The target was a type II toxin-antitoxin system HicA family toxin: MPKLPRANALKHIAAFNRAGLVENHIEGSHHILVKSGSQIHLSIPVHSGKDLGIGLLRRLIEKAGMTHEEYCMYFSKKR

The starting binder was a nanobody (VHH) of 121 residues: QLQLVESGGGLVQPGGSLRLSCAASGFTFSSPDMAWVRQPHGKGLEYIATIFLDDGSTWYSDSVKGRFTISRDNAKNTLYLQMNSLKPEDTAMYYCARLNYSAGRISVEYKGQGTQVTVSS

Backbone model:
Amino acid sequence: MPKLPRANALKHIAAFNRAGLVENHIEGSHHILVKSGSQIHLSIPVHSGKDLGIGLLRRLIEKAGMTHEEYCMYFSKKR
Amino acid sequence: QLQLVESGGGLVQPGGSLRLSCAASGFTFSSPDMAWVRQPHGKGLEYIATIFLDDGSTWYSDSVKGRFTISRDNAKNTLYLQMNSLKPEDTAMYYCARLNYSAGRISVEYKGQGTQVTVSS
Repeated sequence: MPKLPRANALKHIAAFNRAGLVENHIEGSHHILVKSGSQIHLSIPVHSGKDLGIGLLRRLIEKAGMTHEEYCMYFSKKR
Repeated sequence: QLQLVESGGGLVQPGGSLRLSCAASGFTFSSPDMAWVRQPHGKGLEYIATIFLDDGSTWYSDSVKGRFTISRDNAKNTLYLQMNSLKPEDTAMYYCARLNYSAGRISVEYKGQGTQVTVSS
């Protein structure tokens, strides 16, 4: 099992964007990402100066239908 | 006709090094993301290193990070894996692979026949 990257929520949102999840809207501090043609909704809290919690990240990855390896590969991509 | 041919495997002692090569033909080599995957005997495929099309950035699994280096030579249509500080746990069939991205998932679109790496004293 690869270790999940520690980063702020915006870096994780960018990784989910590369994996095909796009921002639908923002509710308060939460960025709502959706996957085209699916019922998947990710709610990602964005807090300045804080890394996204690893437990929450794990749940988001699983909800997106991704393996940890796939997520880490998308996180490493620049585009 | 699409072809990936791996070479450079062999028997090596723990702590040793090997360099794997993958000769690619039948497609535009600079187009897909490329990876090395391995399969220990009787086990599933494991992604170990990826090189990304756009800027040549890389990803490594935790099991090989700091020991293995993926690289590509677009002029020669060749992918490489430099393997240092080899351990018995690295014993596997090693495959060069083209990756596919469909529906937000990453999968092996095509892999070669593989080259065996055996690390044993």

The site centered on the target's helical stretch from Glu69 to Ser76 and its basic tail, Lys77, Lys78 and Arg79. Binder residues Tyr47, Phe52, Trp59 and Ile106 gathered around target Met73, while binder Asp33 and Arg105 formed salt bridges with target Lys77 and Glu70, respectively. All structures and binding outcomes described here were computed, and none was measured.

The first variant combined Thr58Ile and Gly104Glu. Binder Thr58 had only grazed target Ser76, and Gly104 had brushed target Ala19 and Tyr74. The pair was predicted to leave the nanobody far less able to bind. No reliable complex emerged, so neither mutation could be singled out.

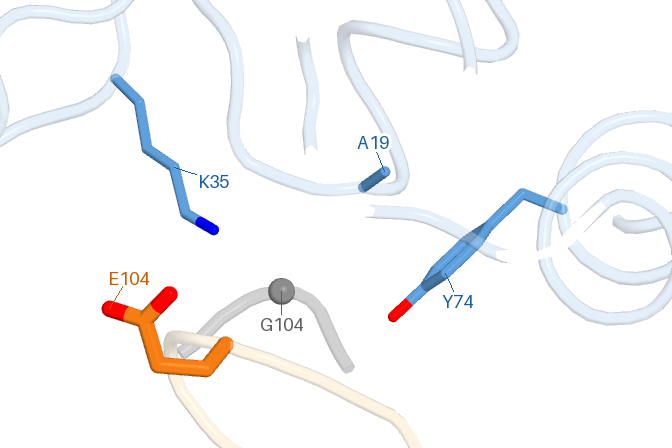
Gly104Glu is overlaid on the earlier pose near target Ala19, Lys35 and Tyr74, with the old residue gray, the new one orange and the target's residues blue. Only one of the repeated predictions is pictured each time, with dashes for its possible hydrogen bonds; only those that persist from model to model count as bonds in the text.

Arg105Pro replaced the arginine that lay against target Glu70 and paired with its charge. The computed effect was strongly unfavorable, with no convincing binding mode. Proline lacks both a positive charge and a backbone NH, and its ring may also have distorted the loop.

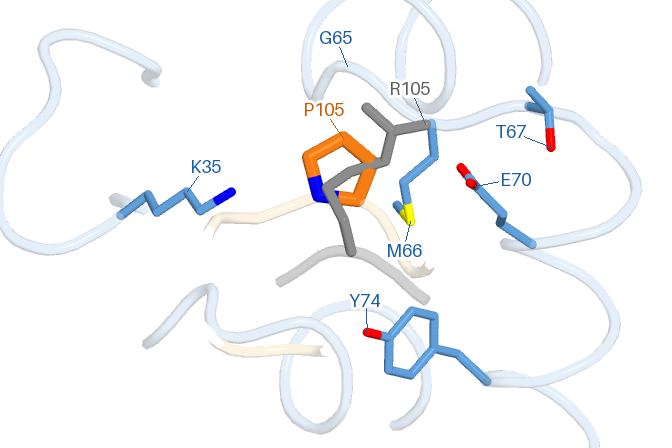
Arg105Pro is shown with target residues including Gly65, Glu70 and Tyr74.

Phe52Tyr and Arg105Ala altered the ring resting on target Met73, Ser76 and Lys77, along with the partner of target Glu70. This variant was a far weaker predicted binder than the start and could not be placed with confidence. Losing the long, basic side chain was a plausible cause, though it was not isolated.

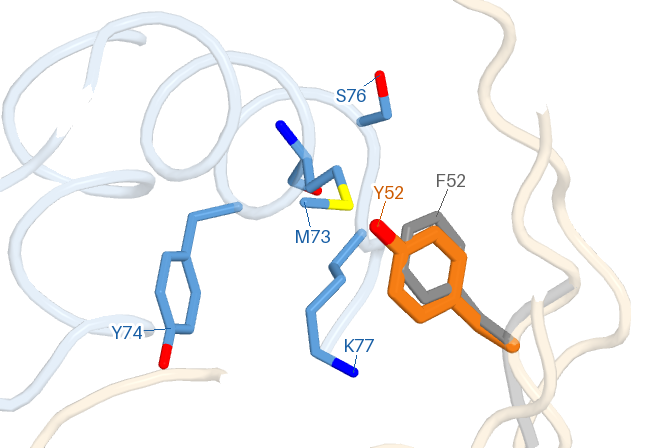
Phe52Tyr is overlaid on the earlier pose beside target Met73, Ser76 and Lys77.

Ser57Gly and Ala103Gly removed two small side chains. Ser57 had lightly touched target Ser76 and Lys78, and the backbone of Ala103 had hydrogen-bonded to target Lys35. The nanobody was expected to bind better, and this became the best design so far. Gly103 kept its bond, while packing by binder Asp54 and Asp55 gave way to hydrogen bonds from the Asp54 backbone to target Arg79 and between the backbones of Gly56 and target Lys78. Glycine's flexibility may have let the loop settle along the tail.

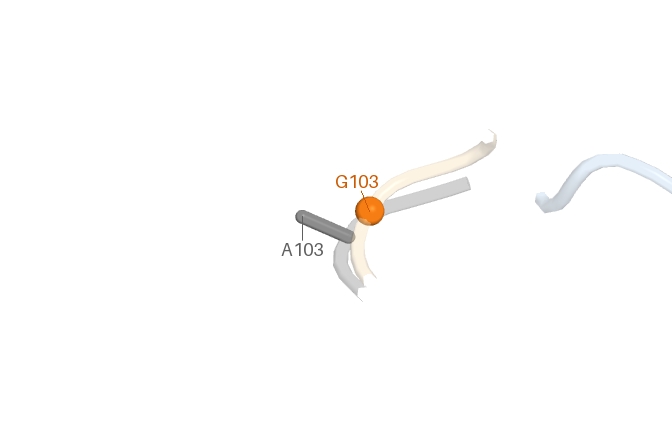
Ala103Gly is shown with no target residue near enough to draw.

Pro32Tyr and Glu109Asp were added next, at positions without lasting target contact. The predicted effect was favorable, and both were carried forward. Neither new residue engaged the target steadily, so the contacts did not explain the gain.

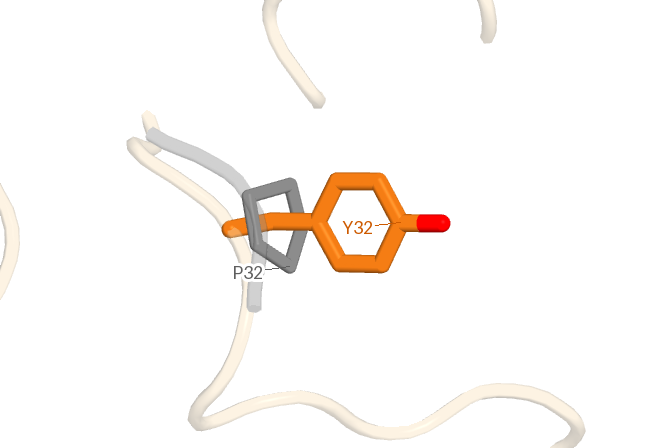
Pro32Tyr is shown with no target residue in drawing range.

Leu53Asp and Gly104Trp changed a leucine that grazed target Arg79 and a glycine whose backbone now bonded to target Tyr74. The variant was modelled as a weaker binder than the best design so far. Trp104 kept that bond and lay against target Ala19, Lys35 and Met66, but both backbone bonds to the tail disappeared. The added packing apparently did not make up for them.

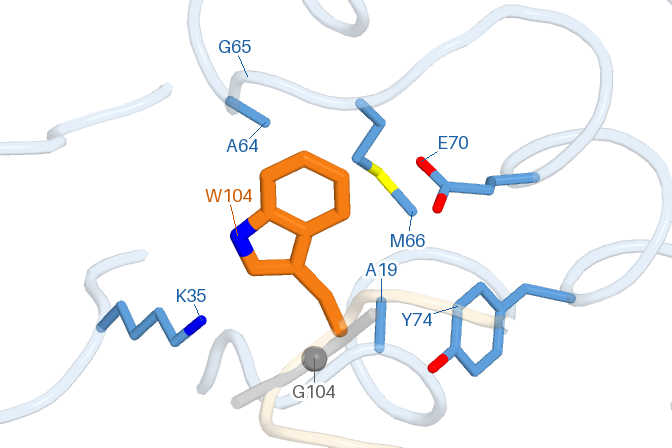
Gly104Trp is shown with target residues including Ala19, Lys35, Met66 and Tyr74.

Gly56Lys and Thr58Arg replaced the backbone partner of target Lys78 and a threonine at the edge of target Ser76. Together they were predicted to make the nanobody less able to bind. Lys56 retained the bond and reached target Lys77, and Arg58 still only skimmed Ser76, but binder Asp54 lost its bond to Arg79. Extra positive charge probably suited the basic tail poorly.

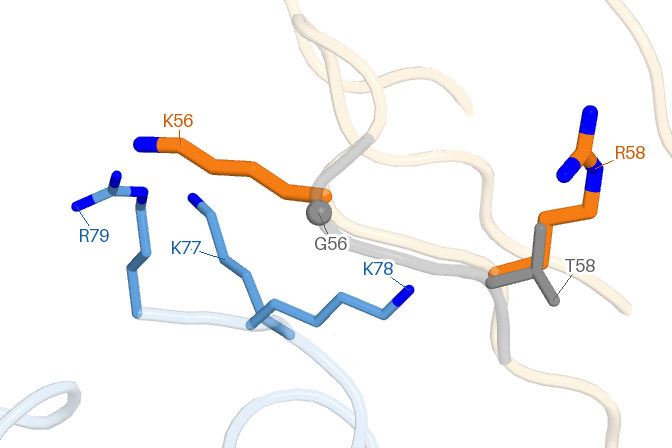
Gly56Lys and Thr58Arg are shown with target Lys77, Lys78 and Arg79.

Phe52Asp and Ile106Asn made two hydrophobic residues polar. Phe52 had covered target Met73, Ser76 and Lys77, while Ile106 had contacted target Glu70, Met73 and Tyr74. The computed effect was highly unfavorable, and no dependable pose remained. The pair likely stripped away much of the nonpolar cover around Met73.

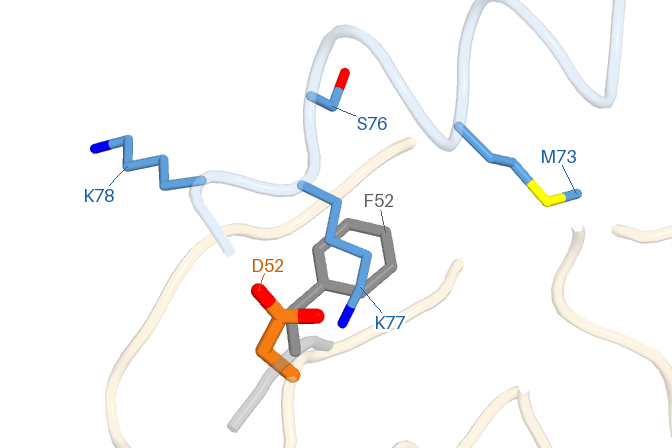
Phe52Asp is overlaid on the earlier pose near target Met73, Ser76, Lys77 and Lys78.

Tyr101Met exchanged a ring lying against target Tyr74 and Lys77 for a flexible chain. It gave a stronger predicted binder and became the best design so far. Met101 kept both contacts, and the neighboring backbone found new partners: binder Ser102 and Arg105 bonded to target Tyr74, while Gly104 switched from Tyr74 to the backbone of target Ala19. The slimmer side chain may have given the loop room to fit more closely.

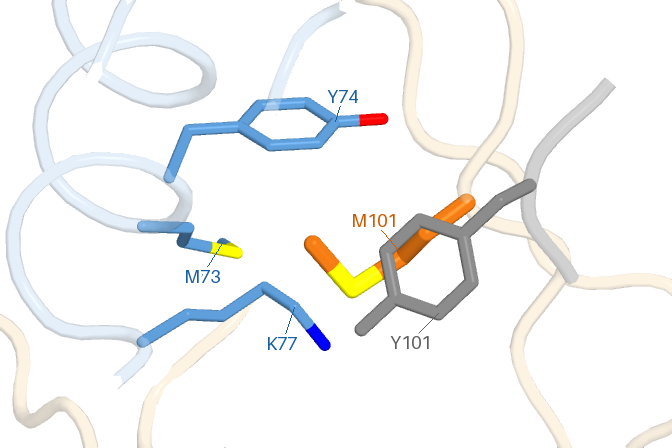
Tyr101Met is shown with target Met73, Tyr74 and Lys77.

Trp59Arg and Ser102Asp changed an indole spanning target Glu69, Cys72, Met73 and Ser76, and a serine whose backbone bonded to target Tyr74. The nanobody was expected to be much less able to bind, and its placement became uncertain. Arginine probably could not replace the broad aromatic surface, although Asp102 may have contributed.

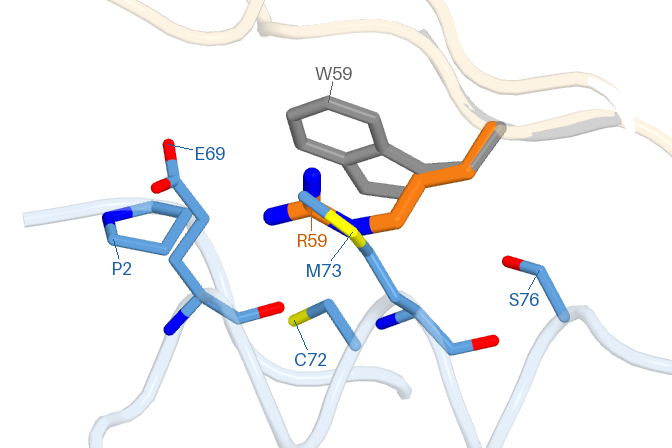
Trp59Arg is overlaid on the earlier pose near target Glu69, Cys72, Met73 and Ser76.

Phe52Asp was then paired with Met101Lys, placing charges where Phe52 had met target Met73, Ser76 and Lys77 and Met101 had met target Tyr74 and Lys77. The predicted effect was severely unfavorable, with no credible complex. Burying charge is costly, and either mutation could have disrupted the packing.

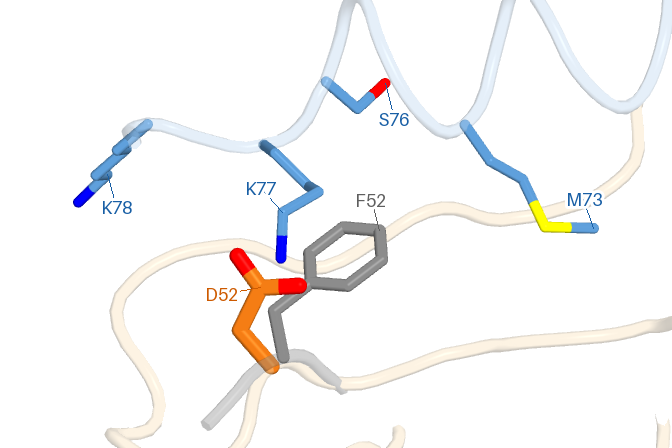
Phe52Asp is superimposed on the earlier pose beside target Met73, Ser76 and Lys77.

Leu53Pro and Gly57Arg altered a leucine by now without steady contact and a glycine that brushed target Lys78. The modelled binder was far weaker than the best design so far. Arg57 leaned on Lys78, but both backbone bonds to the tail were lost, as was the contact of binder Phe52 with target Met73. Either residue may have reshaped the loop.

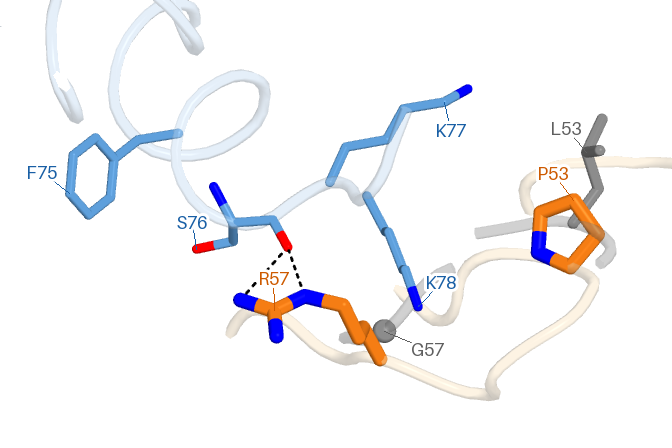
Gly57Arg and Leu53Pro are shown with target Phe75, Ser76, Lys77 and Lys78.

Phe52Tyr and Gly104Ile changed the ring over target Met73, Ser76 and Lys77 and the backbone partner of target Ala19. The nanobody was predicted to bind about as well as before, and the pair was not kept. Tyr52 hydrogen-bonded to the Met73 backbone and still covered Ser76 and Lys77. Ile104 nestled against target Leu21, Lys35 and Met66, its backbone bonding to Tyr74. These gains may have balanced losses nearby, including the bond from binder Gly103 to Lys35.

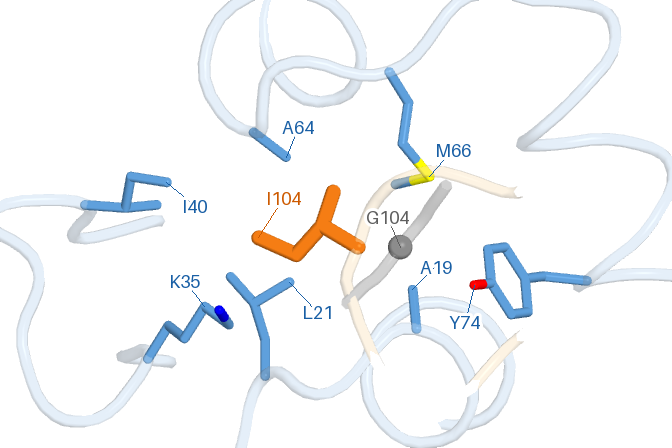
Gly104Ile is shown with target residues including Leu21, Lys35, Met66 and Tyr74.

Thr50Tyr and Asp54Trp enlarged a residue that grazed target Met73 and another whose backbone bonded to target Arg79. The computed effect was very unfavorable, and no trustworthy pose was found. Crowding by either ring, or loss of negative charge near the tail, could have been responsible.

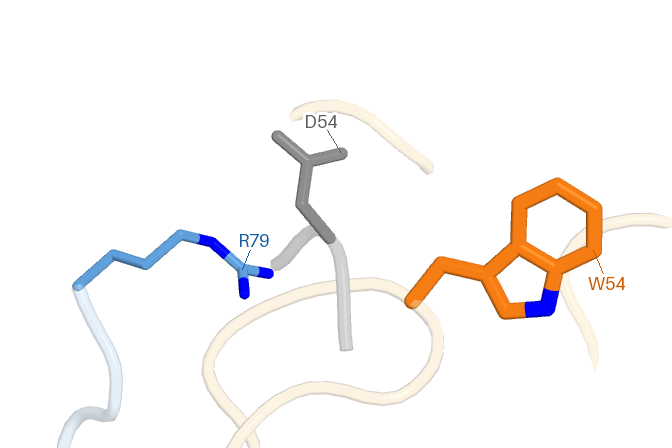
Asp54Trp is overlaid on the earlier pose beside target Arg79.

Gly57Pro and Gly104Ser replaced one glycine skimming target Lys78 and another bonded to target Ala19. This was a much weaker predicted binder than the best design so far. Ser104 kept the Ala19 bond and added contacts with target Lys35 and Met66, and Pro57 rested on Lys78. However, both backbone bonds to the tail vanished, and binder Trp59 left target Ser76, suggesting that the loop accommodated proline poorly.

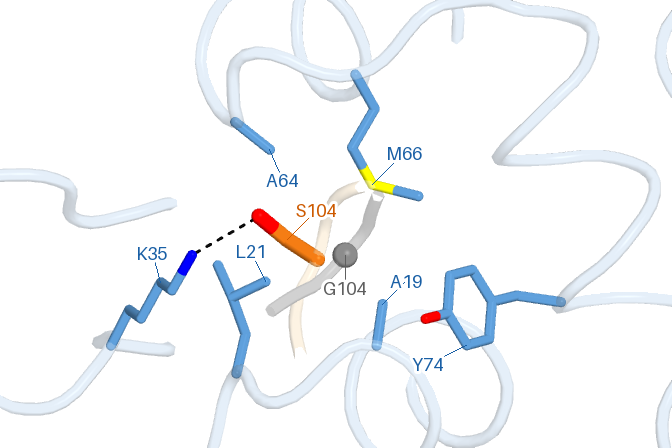
Gly104Ser is shown with target residues including Ala19, Lys35 and Met66.

Asp55Ser and Gly104Asp removed a charge lightly touching target Lys78 and Arg79 and introduced one at the partner of target Ala19. The nanobody was expected to be far less able to bind. Asp104 formed a salt bridge with target Lys35 but lost the Ala19 bond, and the bonds from binder Ser102 to Tyr74 and Gly103 to Lys35 also went. The new ion pair seemingly could not offset a rearranged loop and less attraction to the tail.

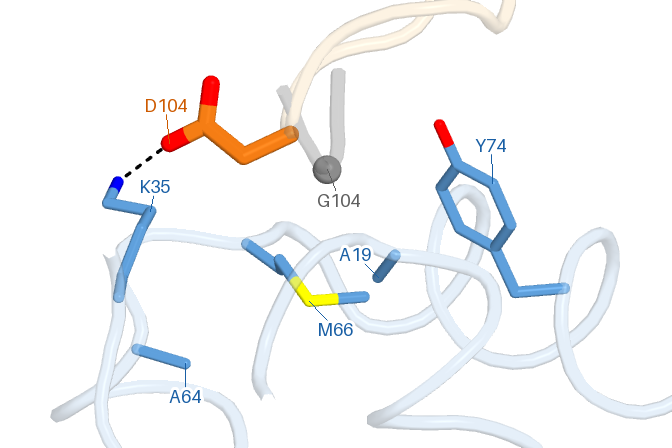
Gly104Asp is shown with target residues including Ala19, Lys35 and Tyr74.

Leu53Gly and Arg105Lys changed a residue with no stable contact and the arginine that engaged target Glu70 and Tyr74. The predicted effect was roughly neutral, and neither was retained. Gly53 remained without a steady partner. Lys105 lost the salt bridge but kept the backbone bond to Tyr74 and bonded to the backbone of target Gly65, which may have compensated.

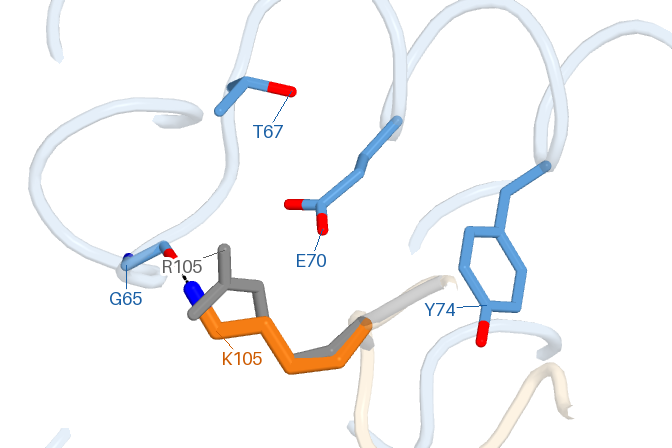
Arg105Lys is shown with target Gly65, Thr67, Glu70 and Tyr74.

The best design overall carried Pro32Tyr, Ser57Gly, Tyr101Met, Ala103Gly and Glu109Asp. It had a confidently modelled interface and was predicted to bind far better than the start.

Its sequence was: QLQLVESGGGLVQPGGSLRLSCAASGFTFSSYDMAWVRQPHGKGLEYIATIFLDDGGTWYSDSVKGRFTISRDNAKNTLYLQMNSLKPEDTAMYYCARLNMSGGRISVDYKGQGTQVTVSS

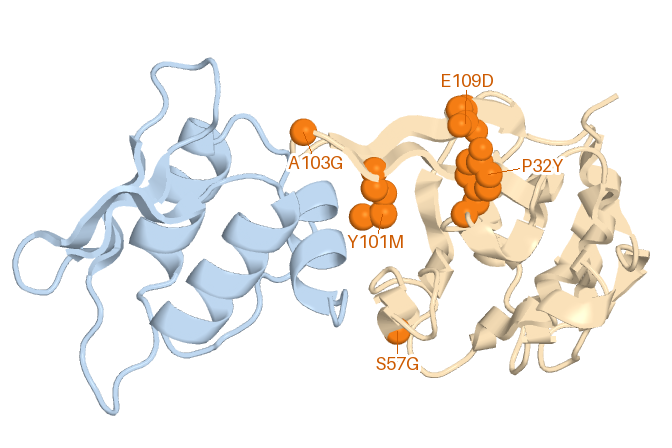
The final complex is shown with the target pale blue, the binder pale orange and the side chains that differ from the start as orange spheres.

Against this target, the predictions favored a hydrophobic cluster around target Met73, supplied by binder Tyr47, Phe52, Trp59 and Ile106, with methionine preferred to tyrosine at binder position 101. Complementary charges flanked it: binder Asp33 faced target Lys77, and a long, basic side chain at 105 lay near target Glu70, although that salt bridge was not indispensable.

They also favored loops that could hydrogen-bond through their backbones, with binder residues 54 and 56 holding the target's tail and 102 to 105 meeting target Ala19, Lys35 and Tyr74. The best design had glycine at 56, 57, 103 and 104, though isoleucine at 104 was tolerated alongside tyrosine at 52. Proline at 105 was disfavored on its own. Paired mutations argued, less directly, against charged or strongly polar residues in the hydrophobic cluster, added positive charge or proline beside the basic tail, large rings at 50 and 54, and acidic residues at 104. New side-chain contacts brought no predicted gain when the backbone bonds to the tail were lost.